The starting design is an antibody Fv that sits on a patch of helices and loops of a polymerase nucleotidyl transferase domain-containing protein from Lachnospiraceae.

Target: MNEIVLNDEIIEKVKKETTEMVKAVMGKDLVKVVLYGSCARGNYTQDSDIDIALITDCDRLEVKKYNSRIAEISMKLAMKYFSIVNFVCLPYAEFNQKKSWYSYFRNIDSEGEVLYG

Starting design: VH: QVQLQQSGPRLVRPSQTLSLTCAISGDSVSNTDVSWSWIRQSPSRGLEWLGRTYYNDRWKNDYAVSVKSRITVNPDTSRNQFTLQLNSVTPEDTALYYCARMDTNTPFEGSEFDYWGQGTLVTVSS VL: QSALTQPASVSGSPGQSITISCTGTSSIPENSYDYSWYQQHPDKAPKVLLYEVSQRASGVSSRFSGSKSGNTASLTISGLQAEDQADYHCSSLDSSDKYVFGGGTKLTVL

This is the structural model for those sequences.
Amino acid sequence: MNEIVLNDEIIEKVKKETTEMVKAVMGKDLVKVVLYGSCARGNYTQDSDIDIALITDCDRLEVKKYNSRIAEISMKLAMKYFSIVNFVCLPYAEFNQKKSWYSYFRNIDSEGEVLYG
Amino acid sequence: QVQLQQSGPRLVRPSQTLSLTCAISGDSVSNTDVSWSWIRQSPSRGLEWLGRTYYNDRWKNDYAVSVKSRITVNPDTSRNQFTLQLNSVTPEDTALYYCARMDTNTPFEGSEFDYWGQGTLVTVSS
Amino acid sequence: QSALTQPASVSGSPGQSITISCTGTSSIPENSYDYSWYQQHPDKAPKVLLYEVSQRASGVSSRFSGSKSGNTASLTISGLQAEDQADYHCSSLDSSDKYVFGGGTKLTVL
Repeated sequence: MNEIVLNDEIIEKVKKETTEMVKAVMGKDLVKVVLYGSCARGNYTQDSDIDIALITDCDRLEVKKYNSRIAEISMKLAMKYFSIVNFVCLPYAEFNQKKSWYSYFRNIDSEGEVLYG
Repeated sequence: QVQLQQSGPRLVRPSQTLSLTCAISGDSVSNTDVSWSWIRQSPSRGLEWLGRTYYNDRWKNDYAVSVKSRITVNPDTSRNQFTLQLNSVTPEDTALYYCARMDTNTPFEGSEFDYWGQGTLVTVSS
Repeated sequence: QSALTQPASVSGSPGQSITISCTGTSSIPENSYDYSWYQQHPDKAPKVLLYEVSQRASGVSSRFSGSKSGNTASLTISGLQAEDQADYHCSSLDSSDKYVFGGGTKLTVL
């Protein structure tokens, strides 16, 4: 069987297509798109997820209005590239205030690759 | 399986330094995915967060404003513990003191202290 | 209790539902979701029940639920049981990421 496995070419295509699709969905609410996790560190395996943070001008309740459309993006990428793309939506103000001490945000900030913003 | 074991004197005289230790098992004090706090409890003020220490490139601290001028929280990696020092104590510092851990590596802003020490009642009296 | 206000006491009968409020002052960001709830039995350390307003900690019964409206977080305990008699504390982060606790609420089960 021919297997499609995660590699640098897939990651680059996912980075570009994700950025285009989330900008179209979120518009002015989208502040920044950040690739993080093993793909950003460069130590991913063929079984790794692609982790993407969407830094938004929404609070944690407001951003839920995008949940179904973000899930559609994830599904489209999974069907096209056979890759799991995980999204996390983070309020911009909270991210900037807490990244100095909250390790989840710190890791995004220190190791992440900015795709937009 | 994480356990926090406290030790330190139970009686301290006014103007002296209150010193407490929190020994950690089942985790490392240098775990970058958590923070380590001291919290105290008194009948008049309830629970009061005093400060934290955590590792981010280097050891850092954040302290409550009410005690900032008097408090130091220090990690000790060789003994896998962290300490509280509170200078110039008065009888108003009499309280039950707890150490606690907080998980900081979750996408749901984890503002929870998931493991607590057993508590140390410290009396400040002459 | 400068930053978070809780009622001093509440009471209920077995089987009833009760709600404990926790209202943030101006030092707590209005859109904050950093509210947590702790249960404390006599002579024991506090135990986390809920975090991020409504997320149950591991092993916590679904009888405990949380919500937030404006700057007021609420803990609801349904199907009250005798062992629910305890002190309940809310906590949050102030605008400088300093932890603050409410004054606590003593729940009596009659």

All structures here are predicted, and each effect reflects a computed assessment of the interface, not a measurement. Numbering runs sequentially along each chain. Binder residues are marked heavy or light, and unmarked residues are the target's.

Heavy CDR-H3 lies along target Trp101 to Tyr104, with heavy Thr104 pairing backbone to backbone with Ser103 and Tyr104. Heavy Arg52, heavy Tyr54, light Leu93 and light Asp97 gather around Trp101. Light Glu52 forms a salt bridge with Arg60, while heavy Glu109 and light Asp34 pair with Lys98 but lie near the like-charged Glu94.

The first design, heavy Phe108His in CDR-H3, leaves predicted stability about level. The phenylalanine only grazes Tyr102, whereas the histidine hydrogen-bonds to it through its backbone. That brings no evident benefit, and the starting design remains the parent, the best so far on which new swaps are made.

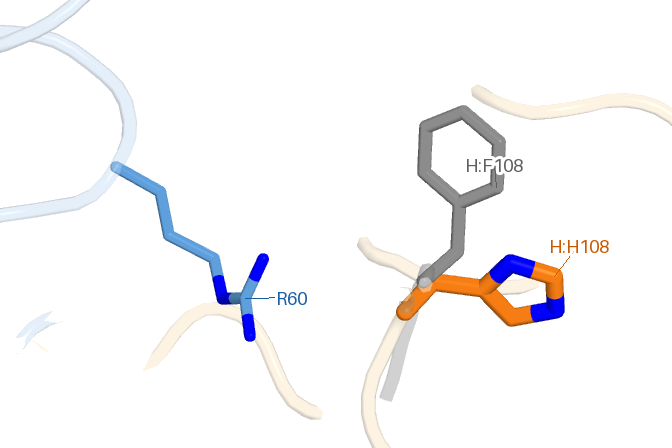
Heavy Phe108His beside target Arg60, with the old side chain gray, the new one orange and the target blue. In every panel, a dashed line is a polar contact in that particular model; the description keeps to bonds found in a majority of the models.

Heavy Tyr54Thr, in CDR-H2, is predicted to stabilize the complex and becomes the parent. The smaller threonine gives up most of the ring's contact with Trp101. Heavy Thr32 and heavy Asp33 gain hydrogen bonds to Ser103 as heavy Thr104 loses some, and heavy Lys60 meets Ser100 in place of heavy Asn56. Less bulk may let the loops settle better.

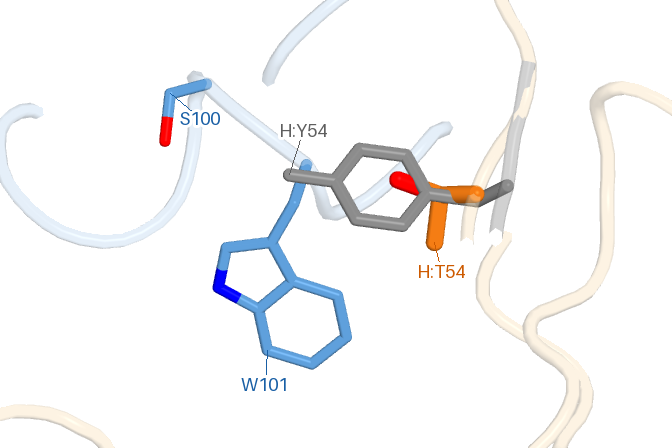
Heavy Tyr54Thr with target Ser100 and Trp101.

Nearby, heavy Arg52Lys is predicted to destabilize the complex. Arginine rests against Trp101, but lysine hardly reaches it, and the heavy Gly110 hydrogen bond to Tyr102 disappears. Since the charge is unchanged, arginine's flat guanidinium group probably suits the indole better in these surroundings.

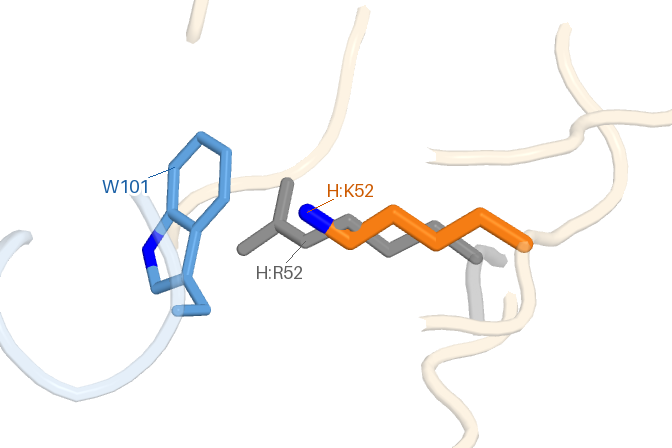
Heavy Arg52Lys next to target Trp101.

Combining heavy Thr104Asp and heavy Phe108Met in CDR-H3 also gives a predicted destabilization. The aspartate loses threonine's packing against Trp101 and its hydrogen bonds to Ser103. The methionine lacks the backbone bond to Tyr102 that phenylalanine makes in this parent. Either swap could be loosening the loop.

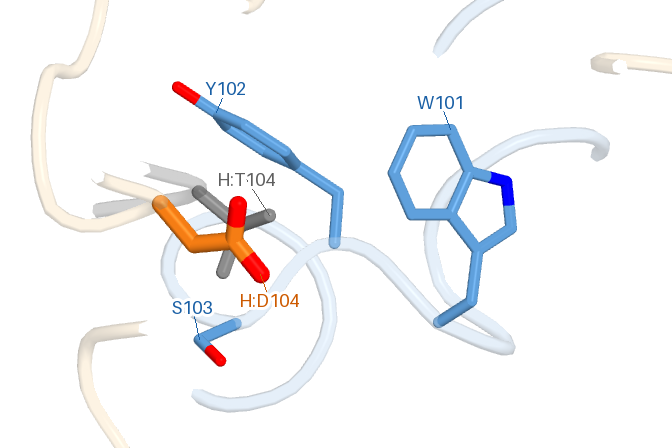
Heavy Thr104Asp with target Trp101, Tyr102 and Ser103.

A design with heavy Arg52Phe and heavy Met102Tyr is predicted to destabilize the complex. Both original side chains, from CDR-H2 and CDR-H3, lean on Trp101, and neither replacement does. Rigid rings may fit around this tryptophan less readily than flexible chains.

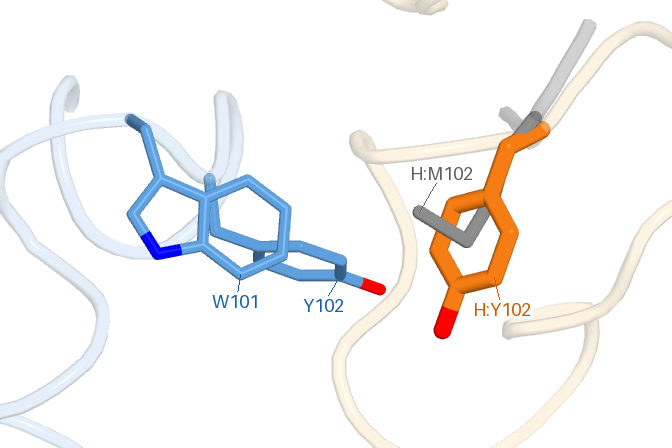
Heavy Met102Tyr with target Trp101 and Tyr102.

In CDR-L1, light Asn31Arg is predicted to stabilize the complex and is carried forward. Asparagine merely rests against Asp59, while arginine forms salt bridges with Asp59 and Glu62. A long, positive side chain appears well matched to this acidic patch.

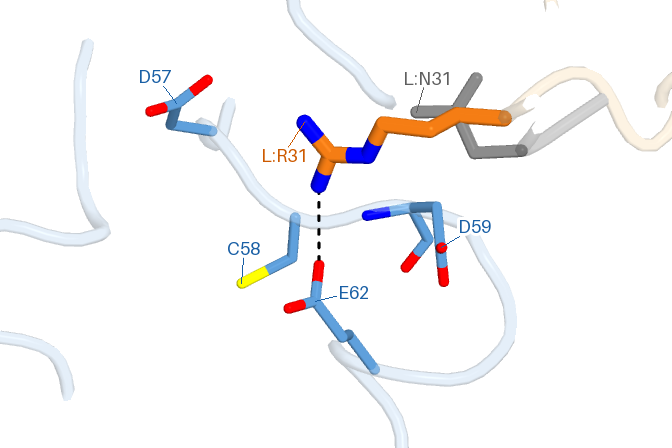
Light Asn31Arg with target Asp57, Cys58, Asp59 and Glu62.

Predicted stability falls when light Arg31Ser is paired with light Tyr99Phe. Serine is too short and uncharged to keep the bridges to Asp59 and Glu62, while the phenylalanine in CDR-L3 contacts Trp101 as tyrosine does. The lost bridges are the likelier cause, though the swaps are not separated.

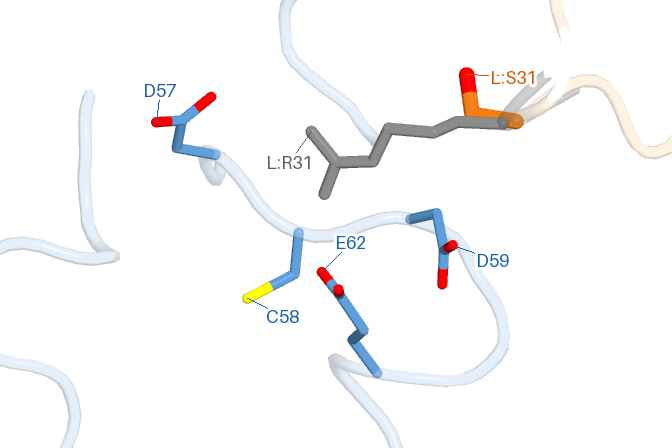
Light Arg31Ser with target Asp57, Cys58, Asp59 and Glu62.

Heavy Arg52Lys, repeated on the current parent, is again predicted to destabilize the complex. Lysine keeps only a glancing contact with Trp101, heavy Met102 comes off the same ring, and heavy Lys60 leaves Ser100. The cost seems to spread to neighbouring residues.

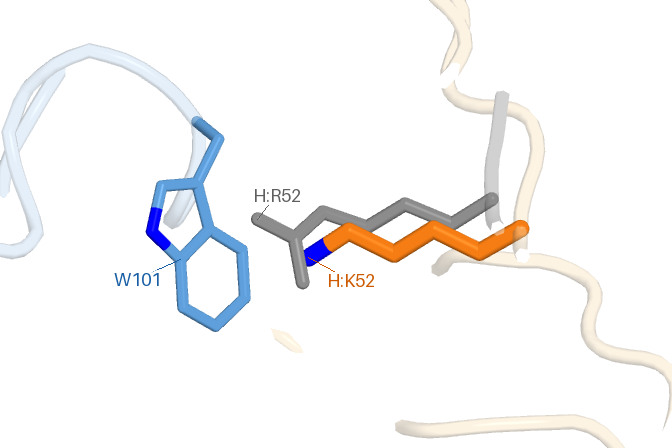
Heavy Arg52Lys and target Trp101.

Together, the CDR-H3 swaps heavy Met102Ile and heavy Glu109Tyr are predicted to destabilize the complex. The branched isoleucine loses methionine's hold on Trp101. The tyrosine finds Phe105 and removes a negative charge near Glu94, but forfeits glutamate's salt bridge with Arg60. The losses apparently outweigh the gains.

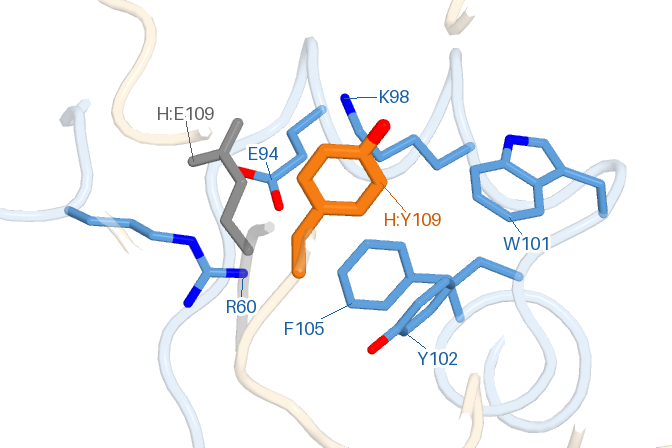
Heavy Glu109Tyr among target Arg60, Glu94, Lys98, Trp101, Tyr102 and Phe105.

With heavy Thr104Leu, the prediction is a less stable complex. Leucine preserves the backbone pairing and the packing against Trp101 and Tyr102, but has no hydroxyl to bond with the Ser103 backbone. Heavy Asp33 also loses Ser103. Along with the aspartate design, this suggests the position suits a small, neutral, polar side chain.

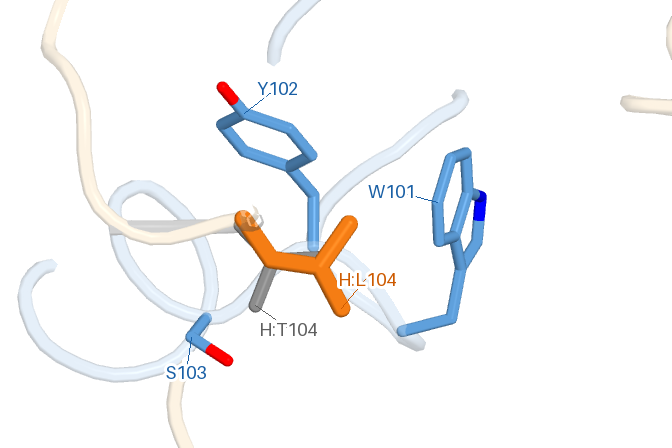
Heavy Thr104Leu with target Trp101, Tyr102 and Ser103.

Heavy Ser35Val with heavy Phe108His is predicted to stabilize the complex, and both enter the parent. In CDR-H1, valine presses a nonpolar surface against Trp101, which serine only brushes. Histidine again makes its backbone bond to Tyr102. Its neutral result alone points toward the valine, although that comparison uses a different parent.

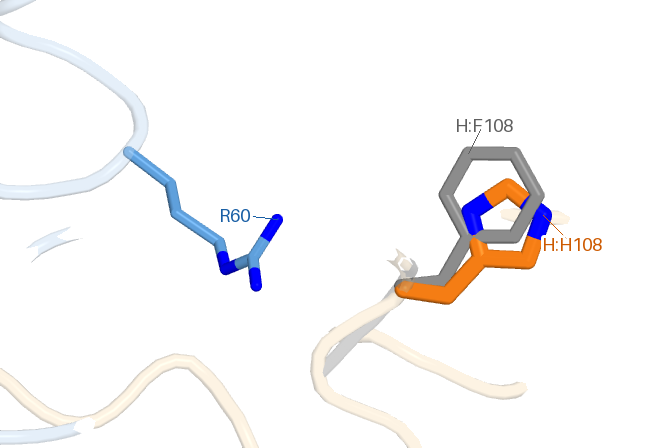
Heavy Phe108His near target Arg60.

Heavy Thr106Phe, in CDR-H3, is predicted to destabilize the complex. The backbone bond to Tyr102 survives, but the side-chain bond goes with the hydroxyl, and heavy Thr104 loses its backbone pairing with Ser103. The ring probably disturbs the loop's close fit.

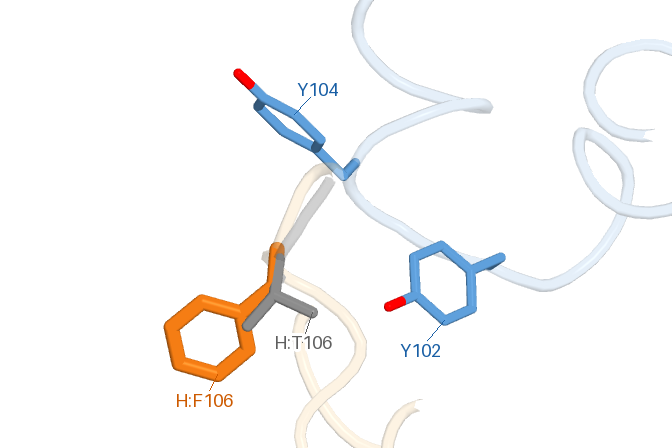
Heavy Thr106Phe with target Tyr102 and Tyr104.

Light Ser95Asn, in CDR-L3, makes no appreciable difference to predicted stability, so the parent stays. Both serine and asparagine only skim Gln97, consistent with a side chain that contributes little.

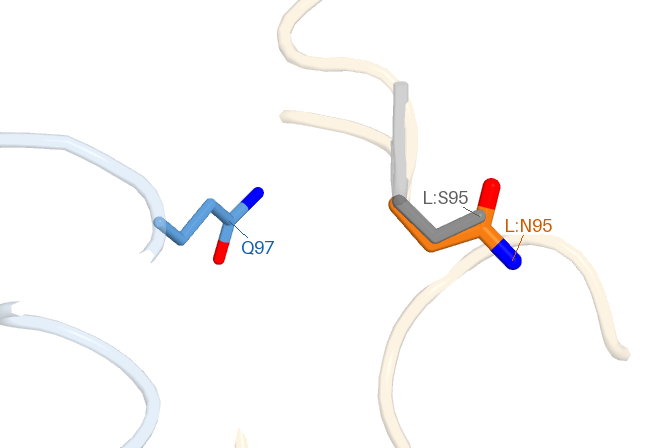
Light Ser95Asn beside target Gln97.

A design joining heavy Arg52Lys to light Tyr99Gly is predicted to stabilize the complex and becomes the parent. Both positions give up their packing against Trp101. Meanwhile heavy Thr104 regains that ring, light Arg31 regains its bridge to Asp59, and the light Ser95 backbone bonds to Gln97. Lysine alone is unfavorable in earlier parents, so removing the tyrosine may allow a different fit, but the contacts do not fully explain the gain.

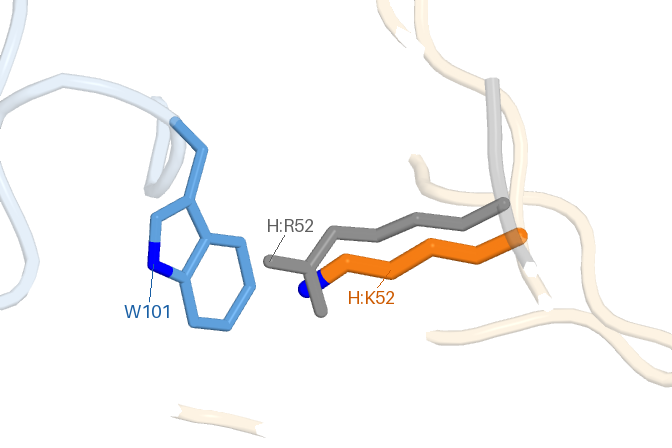
Heavy Arg52Lys shown with target Trp101.

On this parent, heavy Thr106Phe is predicted to destabilize the complex strongly. The ring lies against Tyr104, but both backbone and side-chain bonds to Tyr102 are lost, as is the backbone bond from heavy Pro107 to Arg60. Aromatic contact seems a poor substitute for this polar anchoring.

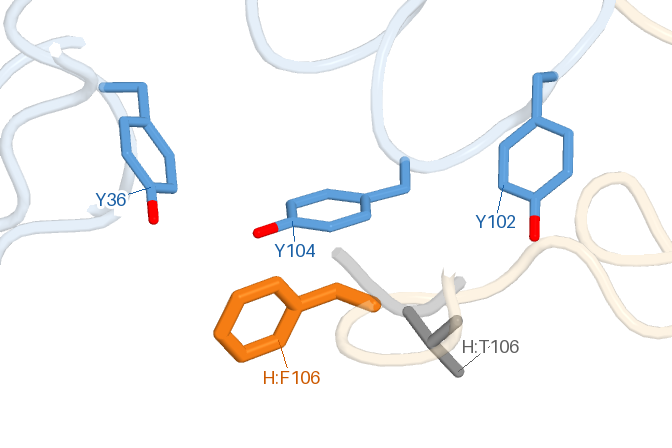
Heavy Thr106Phe with target Tyr36, Tyr102 and Tyr104.

Predicted stability holds roughly steady with heavy Asn56Gly and light Arg31Thr, and neither is kept. Glycine in CDR-H2 loses most of the contact with Arg106, and threonine loses the bridges to Asp59 and Glu62. The contacts do not explain why this costs so little.

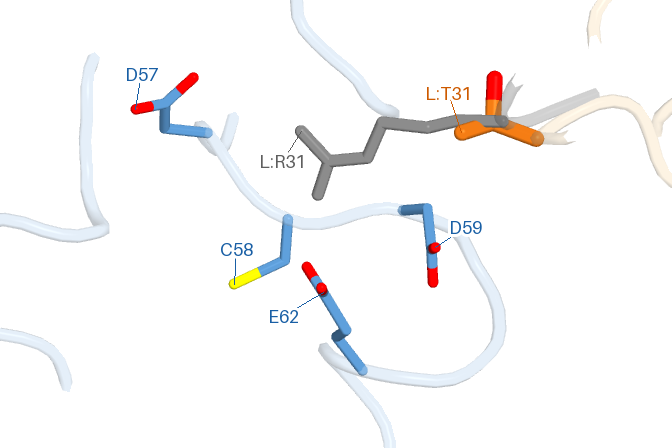
Light Arg31Thr with target Asp57, Cys58, Asp59 and Glu62.

Heavy Asn56Val plus light Tyr33Arg brings a large predicted destabilization. Valine loses the contact with Arg106, arginine in CDR-L1 loses tyrosine's packing against Asp59 and Leu61, and the binder shifts on the target. Because glycine is tolerated at heavy position 56, the lost tyrosine may matter more, but neither swap is isolated.

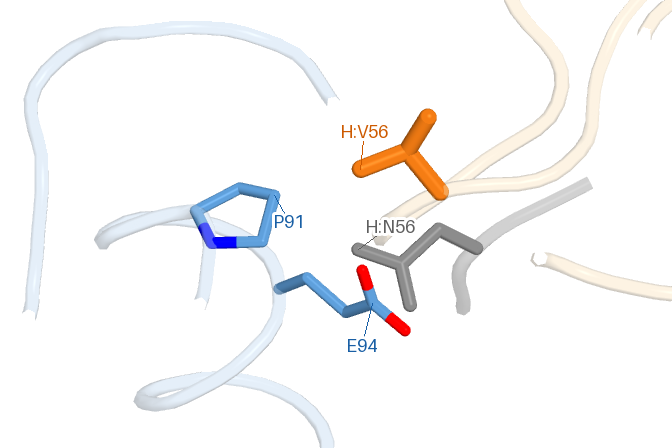
Heavy Asn56Val with target Pro91 and Glu94, the old binder overlaid on the new pose.

The best design overall carries heavy Ser35Val, Arg52Lys, Tyr54Thr and Phe108His, with light Asn31Arg and Tyr99Gly. Its complex is predicted to be far more stable than the starting one, and its interface is modelled with confidence.

Final design: VH: QVQLQQSGPRLVRPSQTLSLTCAISGDSVSNTDVVWSWIRQSPSRGLEWLGKTTYNDRWKNDYAVSVKSRITVNPDTSRNQFTLQLNSVTPEDTALYYCARMDTNTPHEGSEFDYWGQGTLVTVSS VL: QSALTQPASVSGSPGQSITISCTGTSSIPERSYDYSWYQQHPDKAPKVLLYEVSQRASGVSSRFSGSKSGNTASLTISGLQAEDQADYHCSSLDSSDKGVFGGGTKLTVL

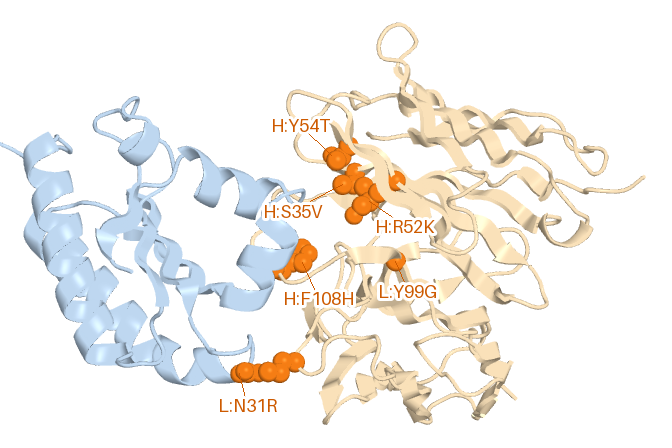
The whole final complex, with the target pale blue, the binder pale orange and side chains that differ from the start as orange spheres.

The predictions favor a CDR-H3 that hydrogen-bonds closely along target Tyr102 to Tyr104, with small hydroxyl-bearing threonines at heavy 104 and 106. Around Trp101 they favor aliphatic packing from heavy Val35, heavy Met102 and light Leu93, a hydrogen bond from light Asp97, and threonine over tyrosine at heavy 54. Arg60 is met by the acidic heavy Glu109 and light Glu52, and light Tyr33 lays its ring against Asp59 and Leu61. Arginine at light 31 suits Asp59 and Glu62, though its bridges are dispensable in one combination.

The predictions disfavor bulk in place of either CDR-H3 threonine, as well as the combinations that put an acid at heavy 104, add rings beside Trp101, or replace heavy Met102 or light Tyr33. Lysine at heavy 52 is favored only in the design that also has glycine at light 99, so the residues around Trp101 are best judged together.